Target, an acyl-CoA thioesterase from Acidobacteriota: MNGMTGTAVNAVGGEVPASEIEVEVRYKETDQMGVVHHSNYLVWFELARTHHCRVAGMAYRKIEDEGYWLMVTGVQLKYRGGARYGDRVRVVCWLDRLKSRAMSFGYRVEVDERVLVEGRTDHVWVDKASGNHCRMPEVVVPIFRSMEGQKQA

Starting minibinder: MIRISLEFDDGSKKVVFVPVDKIDPPDMLDKIREALKKAEEEIKGSKSVIIEIEFLEYKDLLE

In silico complex, binder last:
């Protein structure tokens, strides 16, 4: 299934495939004023990243079954406004940068075509058995390279 | 150690450090979320903010 719904511009100016999920804001995700907590965007990023990998042909769970973790080591949020209880939120996700031991995903959070939050998550590969960082497993390389829009150097 | 760097729309900046006693790869996102919750009071009232969160132990692996 080709679940990529659009494109985005990655960290080096390349156009890459993007996917999208929709979430409905739940009351427990908001403060007393009905505004989504800043930390909750990280949950939505995780959902969007998981979806992005699945539609690219690699269920995120299968990475872990193969003996690896793709461990989050950093997050950036550019917060311009807050989603509110009852909003239908679109989260756009793409592969922002790919390296031999690390990668980043980019995100855009939208309500009613307004961009509320832009984001990035940074990840390193970890071998479960040793607990050490490692190179991207060879079996997943073609899938993650396809997320670069097939412009390989 | 988690470093949270905040840059507000008036140009002011703040840095918060949150210790992490275990590195457990499947839980790292949750650790970041909890650290950000602790910093939430520093962010409240701002219309916009740039938030950078990083595990200092792994910064060099991205280079």
């Amino acid at each position: 299934m080709n679940g990529m719904t659009g494109t985005a511009v990655n960290a080096v100016g390349g156009e890459v495939p993007a996917s999208e999920i929709e979430v409905e804001v739940r009351y427990k995700e908001t403060d007393q004023m009905g505004v989504v907590h800043h930390s909750n965007y990280l949950v939505w990023f995780e959902l969007a990243r998981t979806h992005h990998c699945r539609v690219a042909g690699m269920a995120y769970r299968k990475i872990e079954d193969e003996g690896y973790w793709l461990m989050v080591t950093g997050v950036q949020l550019k917060y311009r406004g807050g989603a509110r209880y009852g909003d239908r939120v679109r989260v756009v996700c793409w592969l922002d940068r790919l390296k031999s031991r690390a990668m980043s995903f980019g995100y855009r959070v939208e309500v009613d075509e307004r961009v509320l939050v832009e984001g990035r998550t940074d990840h390193v590969w970890v071998d479960k058995a040793s607990g050490n960082h490692c190179r991207m497993p060879e079996v997943v390389v073609p899938i993650f390279r396809s997320m670069e829009g097939q412009k390989q150097a | 150690m988690i470093r949270i760097s905040l840059e507000f729309d008036d140009g002011s900046k703040k840095v918060v450090f949150v210790p992490v006693d275990k590195i457990d790869p499947p839980d790292m996102l949750d650790k970041i979320r909890e650290a950000l919750k602790k910093a939430e009071e520093e962010i409240k009232g701002s219309k916009s903010v740039i938030i950078e969160i990083e595990f200092l132990e792994y910064k060099d692996l991205l280079e």

All structures and changes in binding described here are computational predictions, and none has been confirmed by measurement.

## Variant 1

With p.Leu36Lys, p.Phe55Val and p.Leu62Ile present, the binder's predicted hold on the target loosens greatly. Leu36, in the binder's first helix, rests against target His38 and Ser39, whereas lysine finds no lasting partner. Val55 keeps the strand pairing with target Thr73, but Ile62 loses the backbone hydrogen bond to target Lys99. The whole binder shifts, so blame is hard to assign.

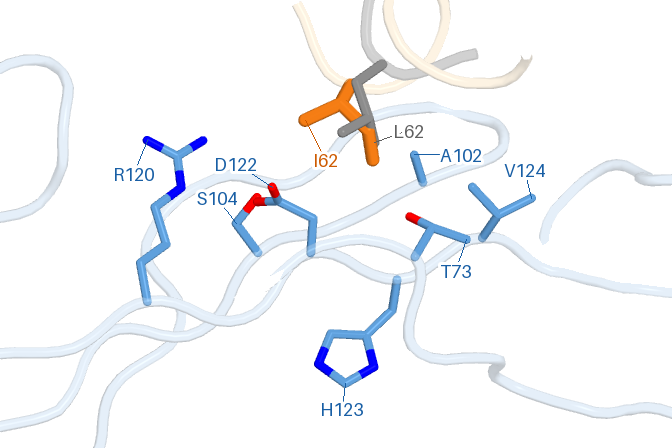
Replacement p.Leu62Ile near target Asp122, His123 and Val124, with the old side chain gray, the new one orange and target residues blue. The close-ups each come from a single predicted structure, whose polar contacts are dashed; only those that persist from model to model count as bonds in the text.

## Variant 2

Against the running best, still the starting design, p.Ile32Val, p.Val49Lys and p.Glu54Leu likely lose heavily on binding. The shorter Val32 only grazes target Val75. Lys49, in the binder's third strand, keeps its backbone bond to target Tyr79 but gives up valine's nonpolar contact with it. Position 54 stays peripheral, so the thinner packing at 32 and 49 is the likelier cause.

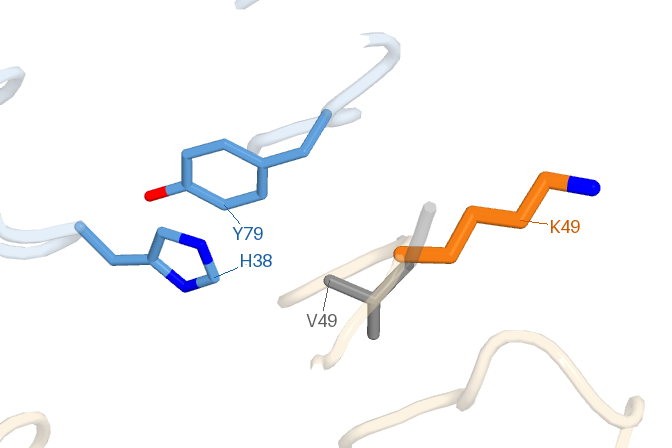
Replacement p.Val49Lys beside target His38 and Tyr79.

## Variant 3

Following p.Glu40Leu, p.Ile51Leu and p.Glu54Gln, the modelled complex is less stable. Leu40 still touches target His38 but cannot make glutamate's hydrogen bonds to it. Leu51 preserves the contacts with target Leu77, and Gln54 remains marginal. Binder Ile43 and Glu52 also lose their grip on target His38 and Gln76 respectively, so the cost may be spread out.

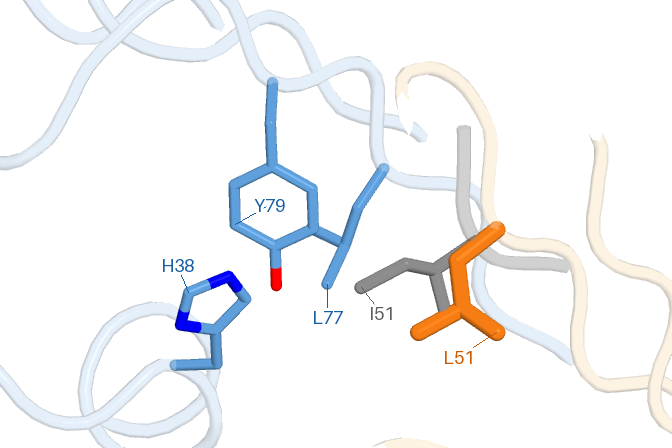
Replacement p.Ile51Leu with target His38, Leu77 and Tyr79.

## Variant 4

Swapping in p.Met28Val, p.Leu29Glu and p.Ile43Asn is predicted to leave a weaker binder. Val28 still meets target Met71. Leu29 lies against target Leu42, Glu46 and Val72, while glutamate keeps only Val72 and brings a negative charge close to Glu46, a plausible source of repulsion. In the binder's loop, Asn43 loses isoleucine's contact with target His38.

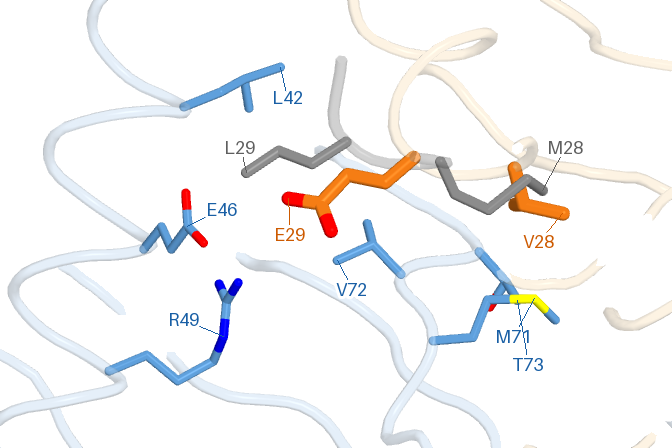
Replacements p.Leu29Glu and p.Met28Val facing target Leu42, Glu46, Met71 and Val72.

## Variant 5

With p.Val49Met, p.Ile53Trp and p.Phe55Tyr in place, the binder is expected to bind much worse. The backbone pairing survives, and Trp53 and Tyr55 reach further across the target, to Val72 and Met71 respectively. However, Met49 loses the packing against target Tyr79, and binder Met28, Leu29 and Ile32 lose contacts along the target strand. The larger rings may crowd the helix away.

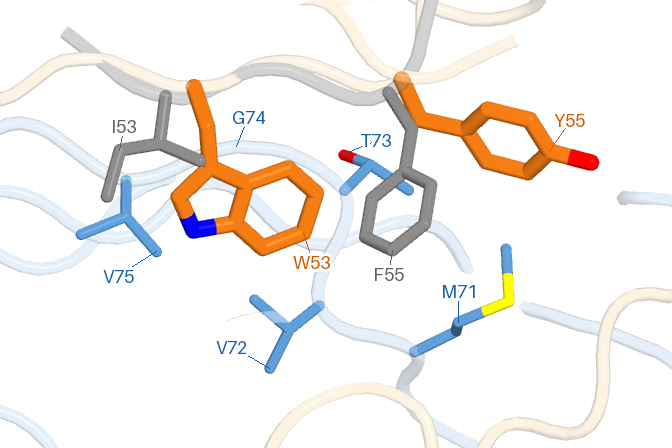
Replacements p.Ile53Trp and p.Phe55Tyr along target Met71 to Val75.

## Variant 6

Predicted affinity after p.Ile23Phe, p.Ile32Val and p.Glu52Asp is reduced. Phe23 makes fuller contact with target Met71, and Val32 this time stays against target Val75. Glu52 hydrogen-bonds to target Gln76 and forms a salt bridge with target Arg120, but aspartate, one carbon shorter, does neither. That loss may contribute, as may the smaller side chain at 32.

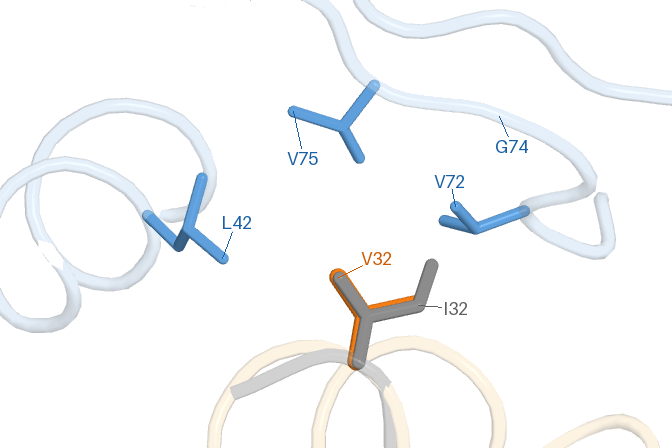
Replacement p.Ile32Val near target Leu42, Val72 and Val75.

## Variant 7

Once p.Met28Leu and p.Ile51Ser are present, the computed hold on the target loosens sharply. Leu28 retains target Met71, and Ser51 still pairs with and touches target Leu77. Serine offers far less nonpolar surface than isoleucine, however, and probably leaves this spot underfilled. Binder Ile32 also parts from target Val75, and binder Glu52 loses its salt bridge.

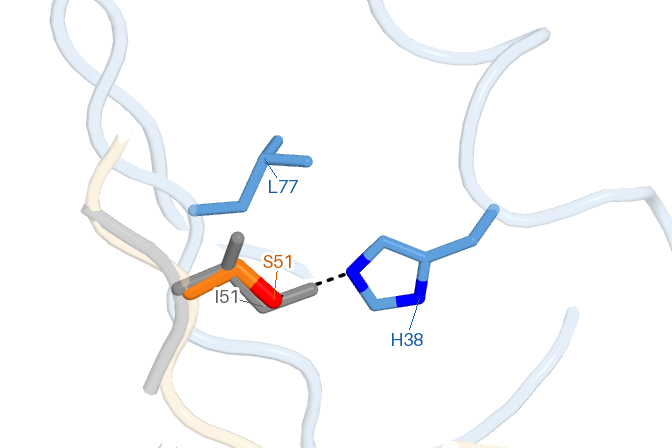
Replacement p.Ile51Ser beside target His38 and Leu77.

## Variant 8

Against the running best, p.Glu52His and p.Glu54Thr likely tie on binding. His52 keeps the hydrogen bond and packing with target Gln76. It forfeits the salt bridge to target Arg120 but also removes a negative charge near target Asp122, and these effects may cancel. Thr54, like glutamate, only skims the target. The running best stands.

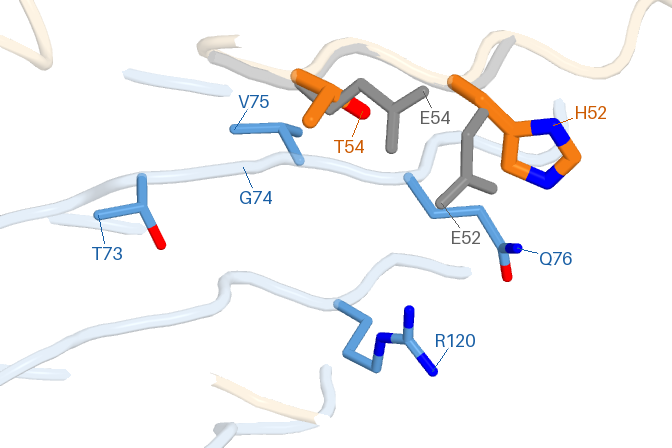
Replacements p.Glu52His and p.Glu54Thr near target Thr73, Gln76 and Arg120.

## Variant 9

Following p.Glu40Ala, p.Ile53Met and p.Leu62His, the modelled complex is about equally stable. Ala40 touches target His38 without hydrogen bonding, and flexible Met53 reproduces isoleucine's contacts with target Val75. His62, in the binder's second helix, trades the backbone bond to target Lys99 for a hydrogen bond to Thr73 and added contact with His123 and Val124. Either the bonds at 40 matter little or His62 compensates. Nothing is carried forward.

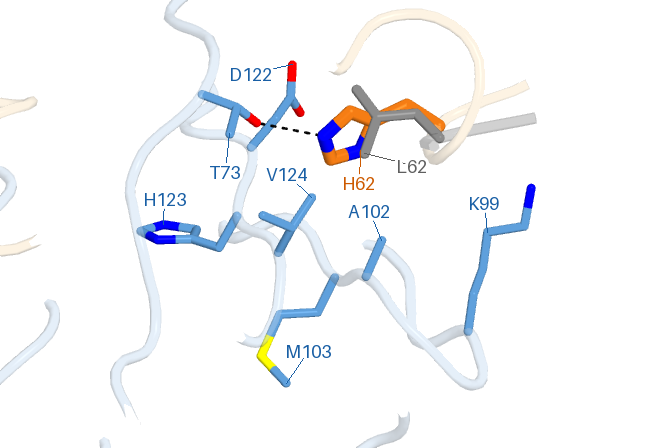
Replacement p.Leu62His among target Thr73, Asp122, His123 and Val124.

## Variant 10

Swapping in p.Ile32Thr, p.Leu36Tyr and p.Lys44Glu is expected to leave a far weaker binder. Thr32 still meets target Val75 but puts a hydroxyl in a nonpolar setting. Tyr36 extends to target Leu42 and Leu77, while binder Ile51 loses its packing against Leu77, suggesting that the ring displaces a useful neighbour. Position 44 has no lasting contact in either form.

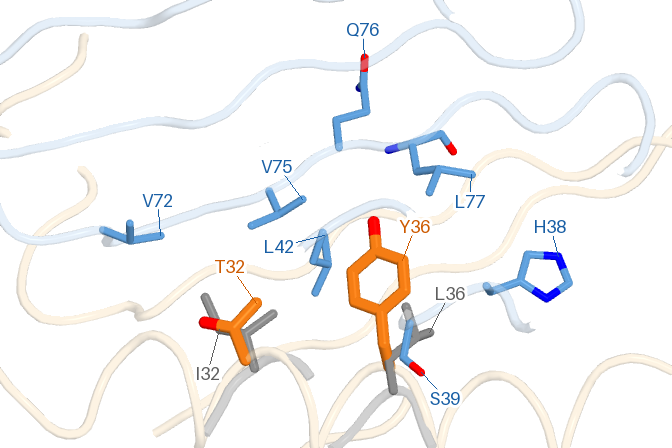
Replacements p.Leu36Tyr and p.Ile32Thr with target His38, Leu42, Val75 and Leu77.

## Variant 11

With p.Pro25Glu and p.Glu54His in place, the binder is predicted to bind worse. Glu25 keeps proline's partners, target Trp69 and Met71, and His54 stays at the margin, so direct contacts explain little. A charge may suit this nonpolar patch poorly, or proline may help set the start of the helix, since binder Leu29 slips from target Val72.

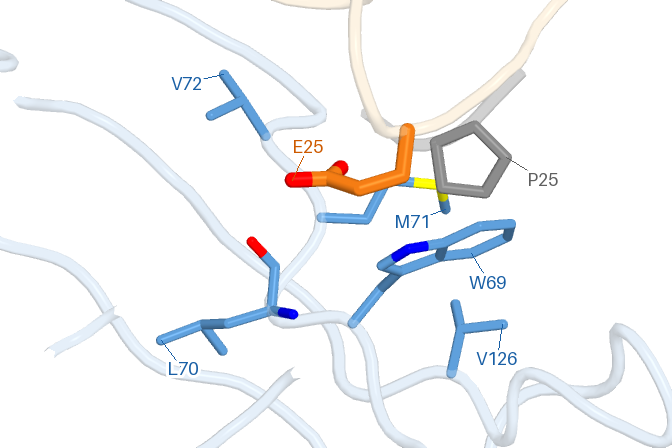
Replacement p.Pro25Glu near target Trp69, Met71 and Val126.

## Variant 12

Computed affinity after p.Pro26Ala and p.Ile51Leu is essentially unchanged. Ala26 loses proline's contact with target Trp69, while Leu51 again preserves the contacts with target Leu77, and the helix exchanges some partners for others. Leucine therefore seems acceptable at 51, which points to the other replacements in variant 3. The starting design remains the running best.

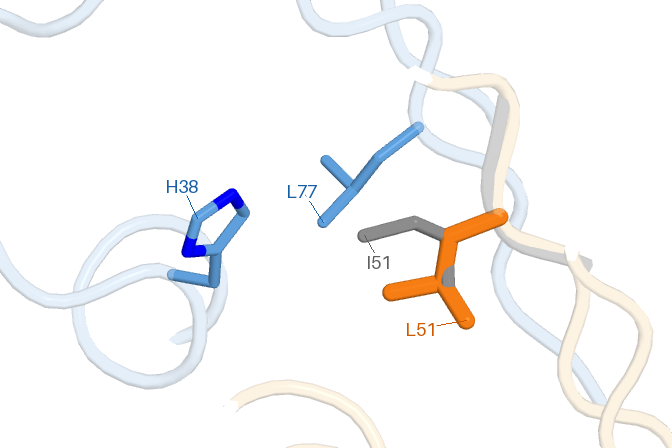
Replacement p.Ile51Leu next to target His38 and Leu77.

## Variant 13

Provided p.Arg33Tyr and p.Lys47Glu are present, the predicted hold on the target tightens. Arg33 lies against Leu42 and Val43 on a target helix. Tyrosine keeps these, adds Ser39 and hydrogen-bonds to the backbone of Val43. Glu47, like lysine, only brushes target Tyr79. The ring's fit to this largely nonpolar surface is the likelier source of the gain, though it is not tested alone. Both replacements enter the running best.

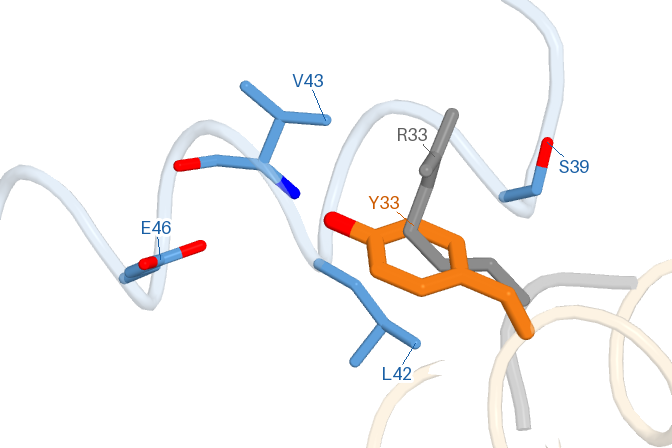
Replacement p.Arg33Tyr against target Ser39, Leu42, Val43 and Glu46.

## Variant 14

Against the new running best, p.Leu36Val, p.Phe55Ile and p.Glu63Asn likely lose on binding. Leu36 now spans target His38, Ser39, Leu42 and Leu77, and valine falls short of both leucines. Ile55 keeps its contacts with target Thr73, while Asn63 loses the backbone bond to target Lys99. Reduced nonpolar bulk at 36 and 55 may account for the decline.

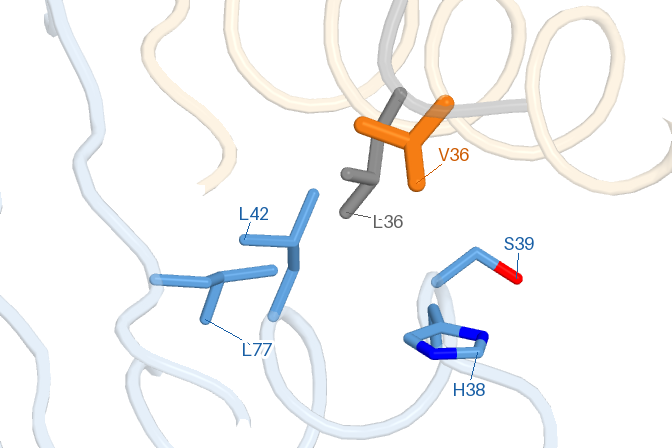
Replacement p.Leu36Val with target His38, Ser39, Leu42 and Leu77.

## Variant 15

Following p.Met28Ala, p.Leu29His and p.Leu62Val, the modelled complex is more stable. Ala28 touches target Val72 as well as Met71. His29 settles against target Leu42 and Val72, where leucine had come to make only glancing contact. Val62 keeps target Asp122 but drops Arg97, Ala102 and Met103. Binder Ile32 and Leu36 gain target Leu42 and Val75 respectively, suggesting that the helix seats more closely, although no single replacement can be credited. All three are carried forward.

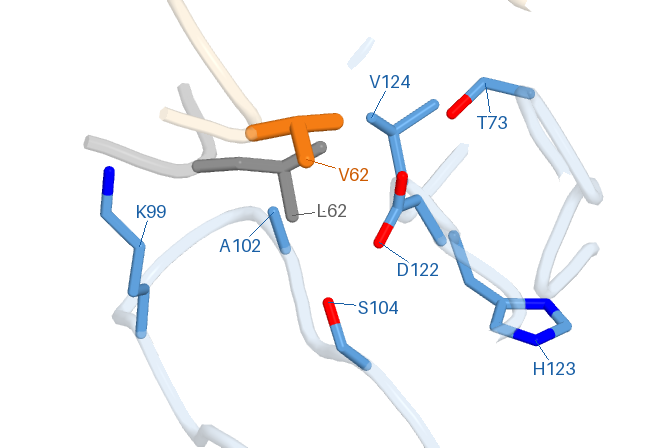
Replacement p.Leu62Val near target Lys99, Ala102, Asp122 and Val124.

## Variant 16

Swapping in p.Lys37Gln and p.Glu63Gln is predicted to leave an equally good binder. Position 37 only grazes target Ser39 with either side chain. Gln63 loses the backbone bond to target Lys99, which suggests that this bond at the binder's tip is dispensable. Neither replacement is kept.

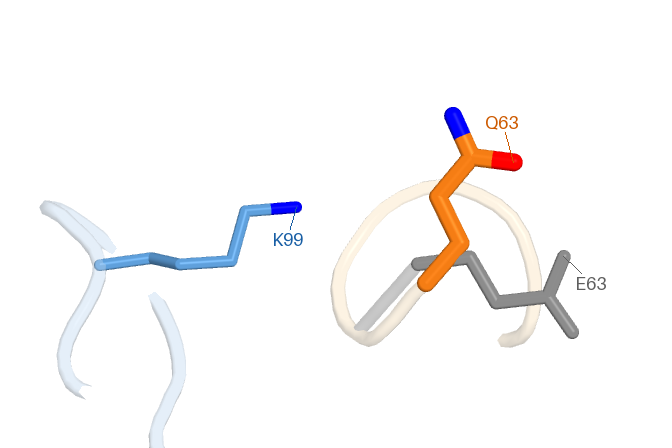
Replacement p.Glu63Gln beside target Lys99.

## What the target wants

The best design overall is variant 15, which carries p.Met28Ala, p.Leu29His, p.Arg33Tyr, p.Lys47Glu and p.Leu62Val and is predicted to bind better than the starting design.

Final sequence: MIRISLEFDDGSKKVVFVPVDKIDPPDAHDKIYEALKKAEEEIKGSESVIIEIEFLEYKDLVE

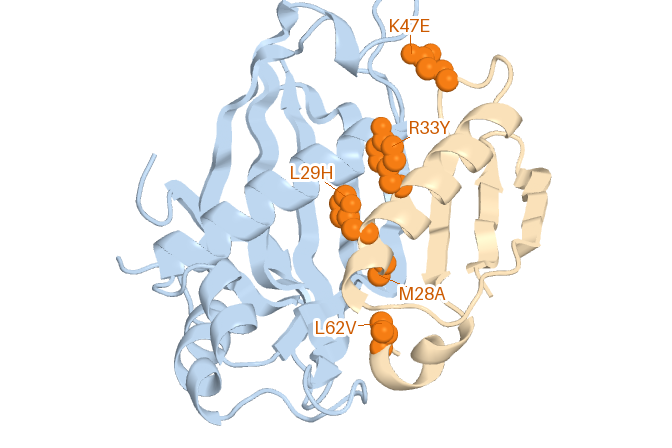
The final complex, with the target pale blue, the binder pale orange and side chains that differ from the start shown as orange spheres.

The predictions favor a binder strand that pairs through Val49, Ile51, Ile53 and Phe55 with target Tyr79, Leu77, Val75 and Thr73. Backbone pairing persists even in poor variants, so side-chain fit appears to matter too. Valine at 49 and phenylalanine at 55 are best retained, while leucine is tolerated at 51 and methionine at 53. Binder position 52 accepts glutamate or histidine.

Alongside the strand, the favored binder helix has Pro25 against target Trp69 and Met71, a small Ala28, and His29 and Tyr33 against target Leu42 and its neighbours. Ile32 and Leu36 cover target Leu42 and Val75, and every variant altering either has weaker predicted binding. Farther along the binder, Tyr58 and Leu61 cover target Val124, while positions 26, 37, 62 and 63 allow some latitude.

Because replacements come in groups, the cautions are inferences. The predictions disfavor a negative charge at binder position 25 or 29, smaller or more polar residues at 32 and 51, and shortening, charging or enlarging Leu36. They also disfavor long side chains at 49, aspartate at 52 and tryptophan at 53, where extra bulk seems to cost the neighbouring helix its contacts.